# Reshaping a nanobody against an HPt domain

A histidine juts from a helix of our target, an HPt domain-containing protein from Pseudomonadota, just ahead of an aspartate and a run of small and greasy residues. The binder is a nanobody, numbered sequentially along its chain, as is the target. All structures and outcomes here are computed, and none has been checked by experiment.

Target: MSAAIDPTESPEWEAARLEWWQQTKGELERLQQAVNGASPGSLKLETIYAPMHDMAGLAGVLGYPLLGKIARGLIETLRKGANPLDERMLTVAKAHLAALVALHAKDVRGEGGPAGVAVIAKLASIHA

Starting nanobody: EVQLVESGGGLVQAGGSLRLSCVASGITISKYPMAWYRQPPGNERDWVATIFLSATGKADSVKGRFTVSRDNAKNTLYLQMNSLEPEDTATYYCWDRRRRIWGQGTLVTVSS

A script picks the substitutions, and each mutant is built on and compared with the best design so far.

## 1. How does P33A/S54V/K58Y/R100H affect predicted binding?

Very negatively. In CDR2, Val54 reaches the target's Glu12 and Trp13, while His100 in CDR3 hydrogen-bonds to target Glu27 and Arg30. The nanobody shifts and its framework Glu44 loses contact, but that hardly explains so large a drop.

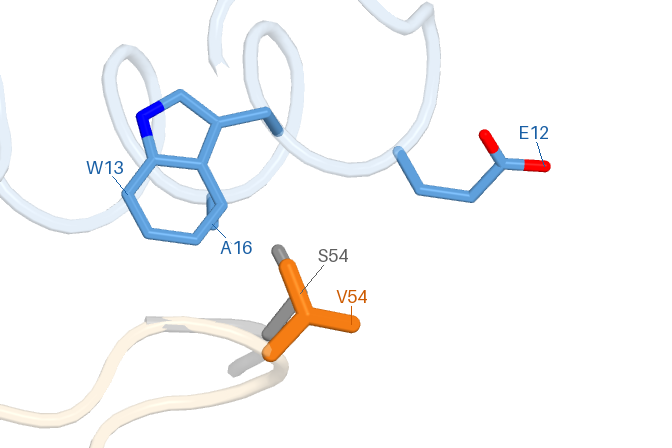
S54V near target Glu12, Trp13 and Ala16, with the old side chain gray, the new one orange and target residues blue. Here and below, any dashes link polar atoms that lie close in one sampled model; the text follows the consensus of the predictions, so the two can differ.

## 2. Does M34I/S54G/A55V/R100K bring stronger predicted binding?

Yes, and all four substitutions carry forward. Only Val55 in CDR2 touches the target steadily, offering target Val61 more nonpolar surface than alanine did. In CDR1, Tyr32 gains target Ala16 and Glu19, and Pro33 gains target Leu62. Snugger packing may be responsible, though no single substitution can take the credit.

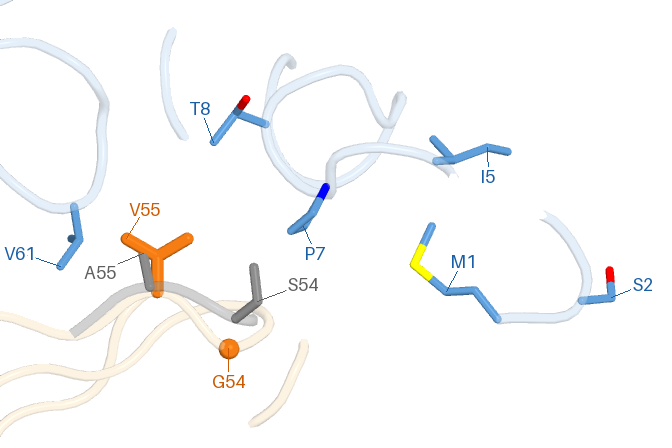
A55V and S54G near target Pro7, Thr8 and Val61.

## 3. Would K58Y/R97Y be expected to give a better binder?

No, about an equivalent one. In CDR3, Arg97 made a salt bridge to target Asp54 and a hydrogen bond to target Gln23. Tyrosine instead lies against the target's Asp54, Gly57 and Leu58, plausibly a fair trade. Binder position 58 makes no lasting contact either way.

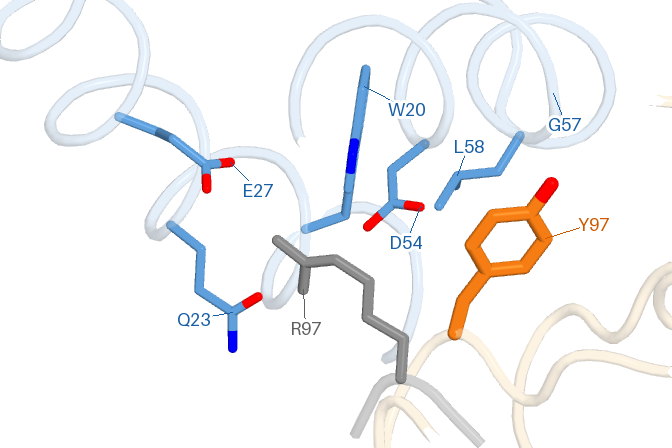
R97Y near target Gln23, Asp54, Gly57 and Leu58.

## 4. Is P33A/R97Y predicted to bind worse or better?

Neither, really. Ala33 gives up most of proline's contact with target Leu58, Val61 and Leu62. Tyr97 settles as in the previous mutant, and binder Lys100 gains a salt bridge to target Asp54, which may compensate.

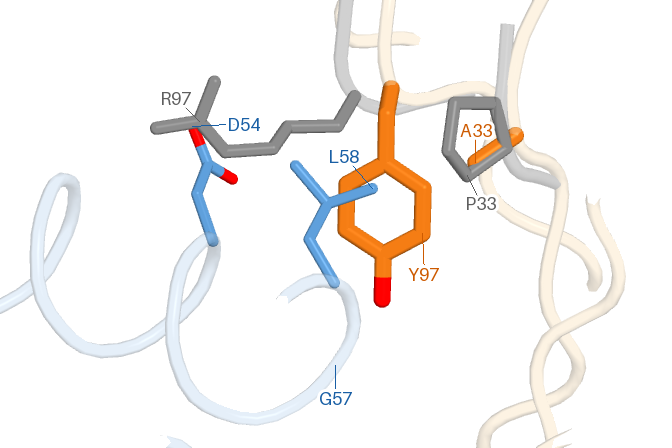
R97Y and P33A near target Asp54, Gly57 and Leu58.

## 5. After F52Y/R97Q, how well should the nanobody bind?

Less well, the prediction says. Phe52 in CDR2 nestled against target Trp13, Ala16 and Leu62, and tyrosine loses the tryptophan as the pose moves. Its hydroxyl may suit this greasy patch poorly, but Gln97 also forfeits arginine's salt bridge and hydrogen bond.

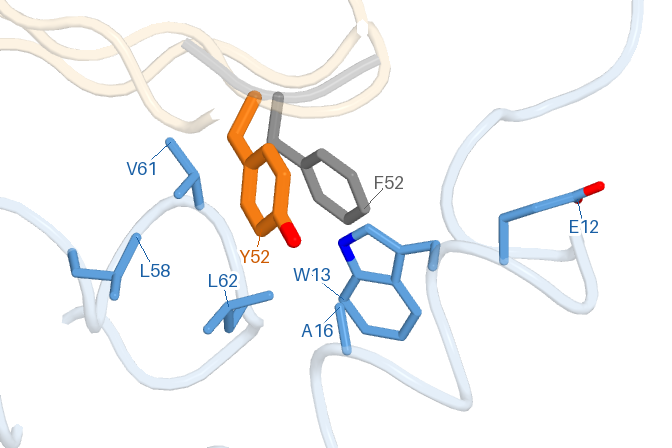
F52Y near target Trp13, Ala16, Val61 and Leu62.

## 6. What does P33M/L53F/T56L/R97M do to the modelled complex?

It destabilises it greatly, leaving no reliable pose to inspect. Methionine cannot replace Arg97's salt bridge, and larger side chains may crowd the spots where Pro33 met target Leu58 and Leu53 met target Trp13.

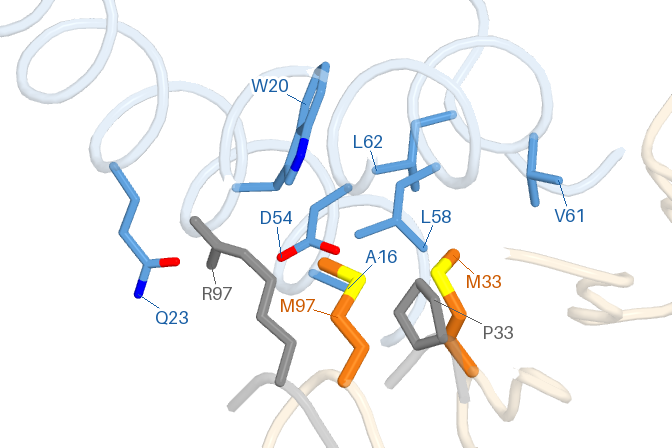
R97M and P33M near target Gln23, Asp54 and Leu58.

## 7. How is predicted binding affected by T50V/F52L/L53M/R97G?

It suffers badly, and the nanobody cannot be placed with confidence. Valine lacks the hydroxyl that Thr50 offered to the backbone of target Gly57. Losing the Phe52 ring and the whole Arg97 side chain probably adds to the cost.

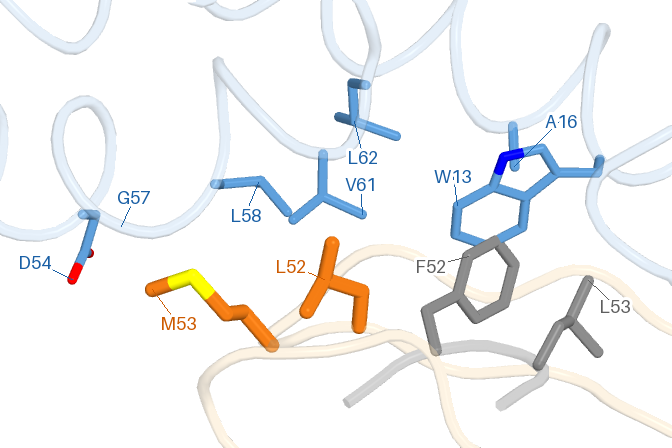
F52L and L53M near target Trp13, Ala16 and Leu62.

## 8. Does K31Y/Y32F/R97L/R98H strengthen predicted binding?

No, it weakens sharply, with no trustworthy pose. Arg97 and Arg98 had paired with the target's Asp54 and Glu19, so removing both positive charges is a plausible cause.

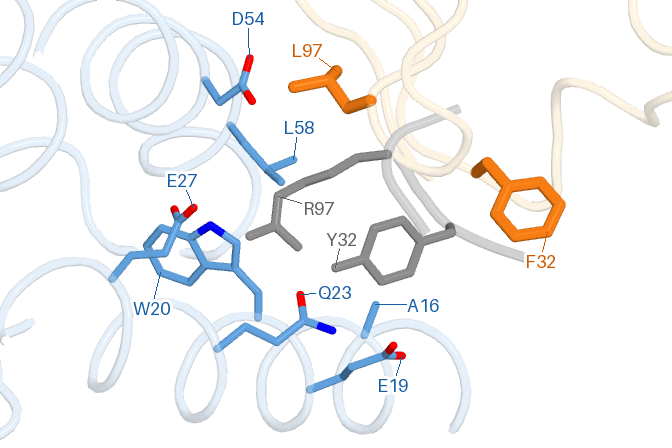
R97L and Y32F near target Ala16, Glu19 and Asp54.

## 9. Would ordering Y32D/L53V/R97K/R98Y get us a better binder?

No, a far worse one is predicted, and its placement is uncertain. Lys97 keeps a positive charge, but target Glu19 loses its partner Arg98 and may repel the new Asp32.

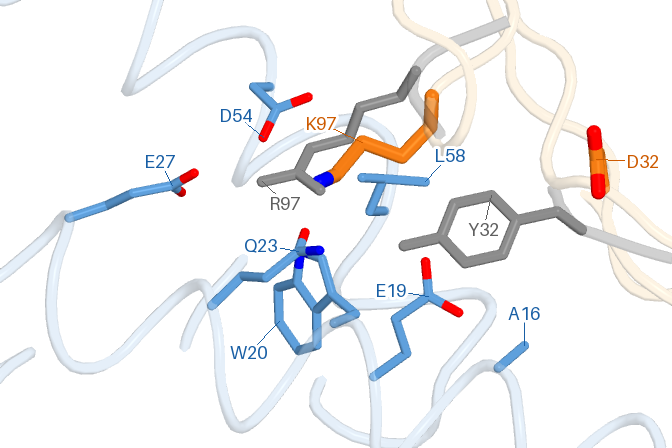
R97K and Y32D near target Glu19, Gln23 and Asp54.

## 10. Is Y32N/L53P worse or better in predicted binding?

Far worse. Asn32 lets go of target Ala16 and Glu19, Pro53 only grazes target Glu12 and Trp13, and the nanobody shifts. Besides sacrificing leucine's packing, proline may distort the CDR2 backbone.

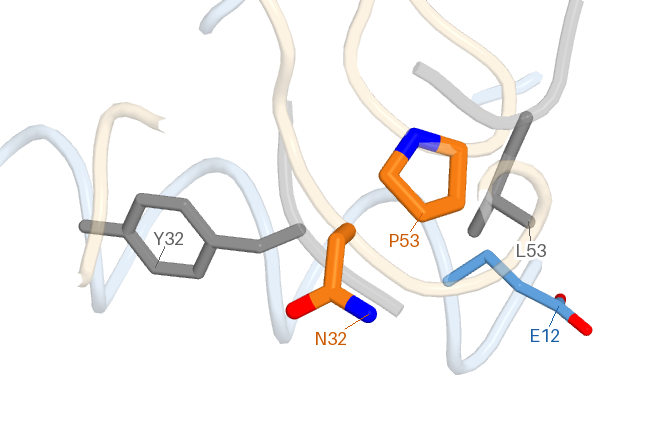
L53P and Y32N, shown with target Glu12.

## 11. With Y32F/P33R/F52L/R97S, how well is the nanobody expected to bind?

Much less well. Arg33 and Ser97 hydrogen-bond to target Gln23 and Asp54 respectively, but Phe32 disengages, Leu52 misses target Trp13, and framework contacts with target His53 disappear. The new polar bonds apparently cannot cover those losses.

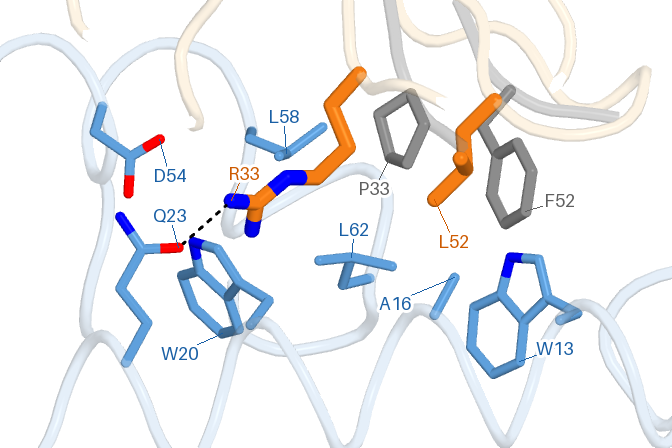
P33R and F52L near target Trp13, Trp20 and Gln23.

## 12. What is the impact of F52Y/R98Q on the modelled bound state?

It is strongly destabilised. Tyr52 again loses target Trp13, and Gln98 drops the salt bridge to target Glu19. Both Tyr52 mutants also remove an arginine, so the hydroxyl's share of the damage remains unclear.

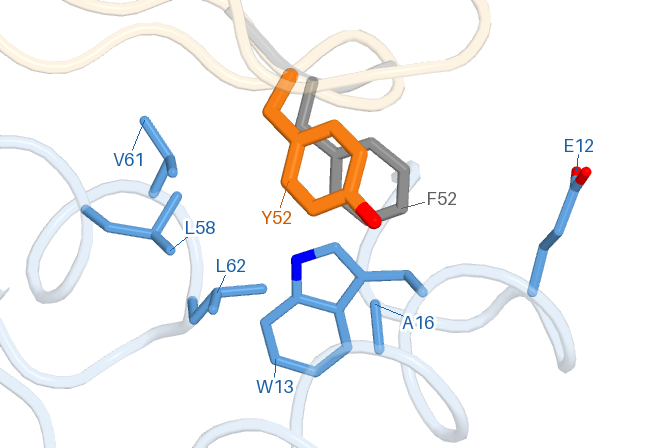
F52Y among target Trp13, Ala16, Val61 and Leu62.

## 13. How does G57D/R97Y affect predicted binding?

Positively, making this the best design so far. The binder's Gly57 in CDR2 only brushed target Val61, whereas Asp57 rests on target Gly60. Tyr97 trades arginine's polar bonds for packing across target Asp54, Gly57 and Leu58. The pose shifts, moving binder Tyr32 off the target and letting framework Tyr37 hydrogen-bond to target His53.

R97Y brought no net gain with its earlier partners, which suggests that Asp57 matters, alone or together with the ring.

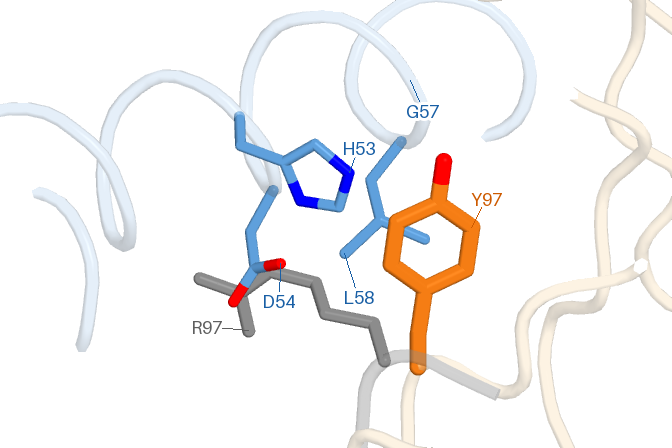
R97Y near target His53, Asp54, Gly57 and Leu58.

## 14. Does G54I/Y97Q lead to stronger predicted binding?

No, to much weaker binding. Ile54 makes fuller contact with target Pro7, but Gln97 keeps only target Leu58 of tyrosine's partners, and binder Asp57 leaves target Gly60. A flexible amide may cover this surface less well than a ring.

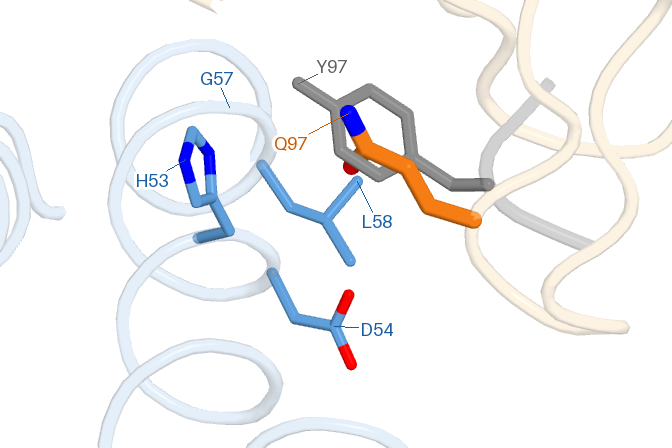
Y97Q near target Asp54, Gly57 and Leu58.

## 15. Would T50G/F52L/V55W/Y97A be expected to make a better binder?

No, a far poorer one, without a dependable pose. It strips away the Thr50 hydroxyl and the rings of Phe52 and Tyr97. Tryptophan may also be too large where Val55 fitted against target Pro7 and Val61.

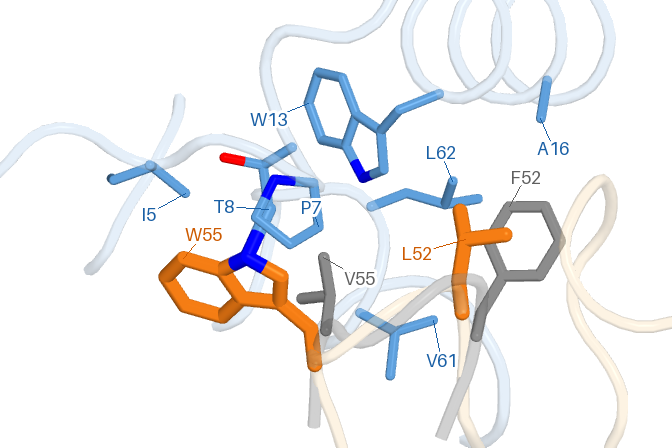
F52L and V55W near target Pro7, Trp13 and Val61.

## 16. Is P33A/G54I/Y97Q/K100Q predicted to bind worse or better?

Far worse, and no convincing pose emerges. It repeats the substitutions of mutant 14, trims Pro33 and removes the charge that paired Lys100 with target Asp54, probably loosening CDR3's hold.

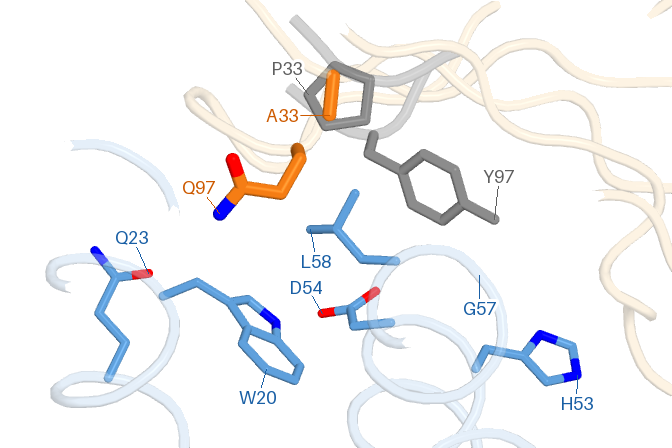
Y97Q and P33A near target Asp54, Gly57 and Leu58.

## 17. After F52S/L53E/T56S/K100R, how does predicted binding look?

Much weaker. Ser52 keeps target Val61 but loses Trp13, Ala16 and Leu62, while Glu53 puts a negative charge beside target Glu12. Ser56 and Arg100 preserve their predecessors' contacts, so the polar replacements at 52 and 53 are the likelier culprits.

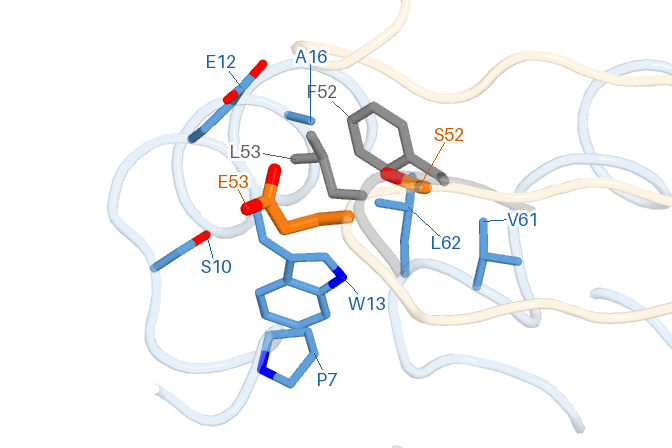
F52S and L53E near target Glu12, Trp13 and Val61.

## 18. How does T28D/P33A/K58Y/Y97F change the modelled complex's stability?

Hardly at all, and the mutant is not kept. Phe97 covers target Asp54, Gly57 and Leu58 just as tyrosine did, suggesting that the hydroxyl is dispensable. Ala33 merely skims target Leu58, and binder positions 28 and 58 remain uninvolved.

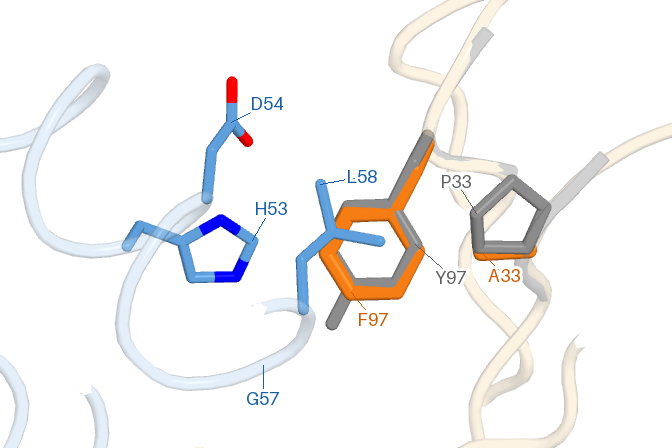
Y97F and P33A near target Asp54, Gly57 and Leu58.

## What this target wants

The best design overall is mutant 13, carrying M34I/S54G/A55V/G57D/R97Y/R100K. Its interface is confidently modelled, and it is predicted to bind far better than the starting nanobody.

Final nanobody: EVQLVESGGGLVQAGGSLRLSCVASGITISKYPIAWYRQPPGNERDWVATIFLGVTDKADSVKGRFTVSRDNAKNTLYLQMNSLEPEDTATYYCWDYRRKIWGQGTLVTVSS

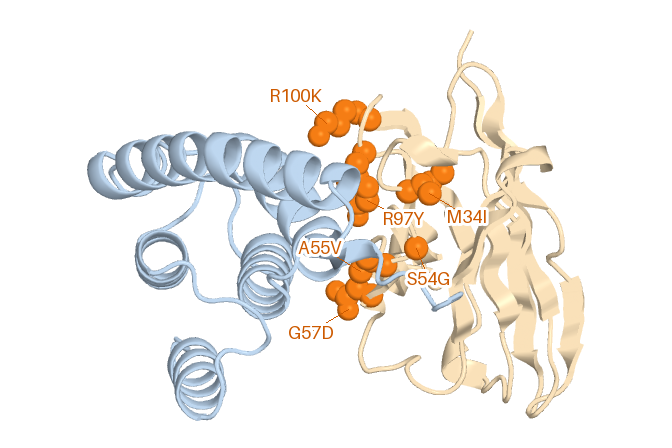
The final complex, with the target pale blue, the binder pale orange and side chains that differ from the start as orange spheres.

Substitutions always came in groups, so preferences at single positions are inferences. The predictions favor a nonpolar CDR2 patch, with Phe52, Leu53 and Val55 covering the target's Pro7, Trp13, Ala16, Val61 and Leu62. Alongside it, binder Thr50 supplies a hydroxyl to the backbone of target Gly57, and binder Asp57 sits on target Gly60.

In CDR3, they favor an aromatic ring at 97, where target Gly57 leaves room, and a positive charge at 100 facing target Asp54. The binder's Tyr37, Trp95 and Trp102 surround target His53, while its Trp47 lies on target Gly57 and Arg72, and its Asp46 pairs with target Arg79.

On the binder, the predictions argue against smaller or more polar residues at 52, proline or an acid at 53, glutamine or very small residues at 97, and replacing several of these anchors at once.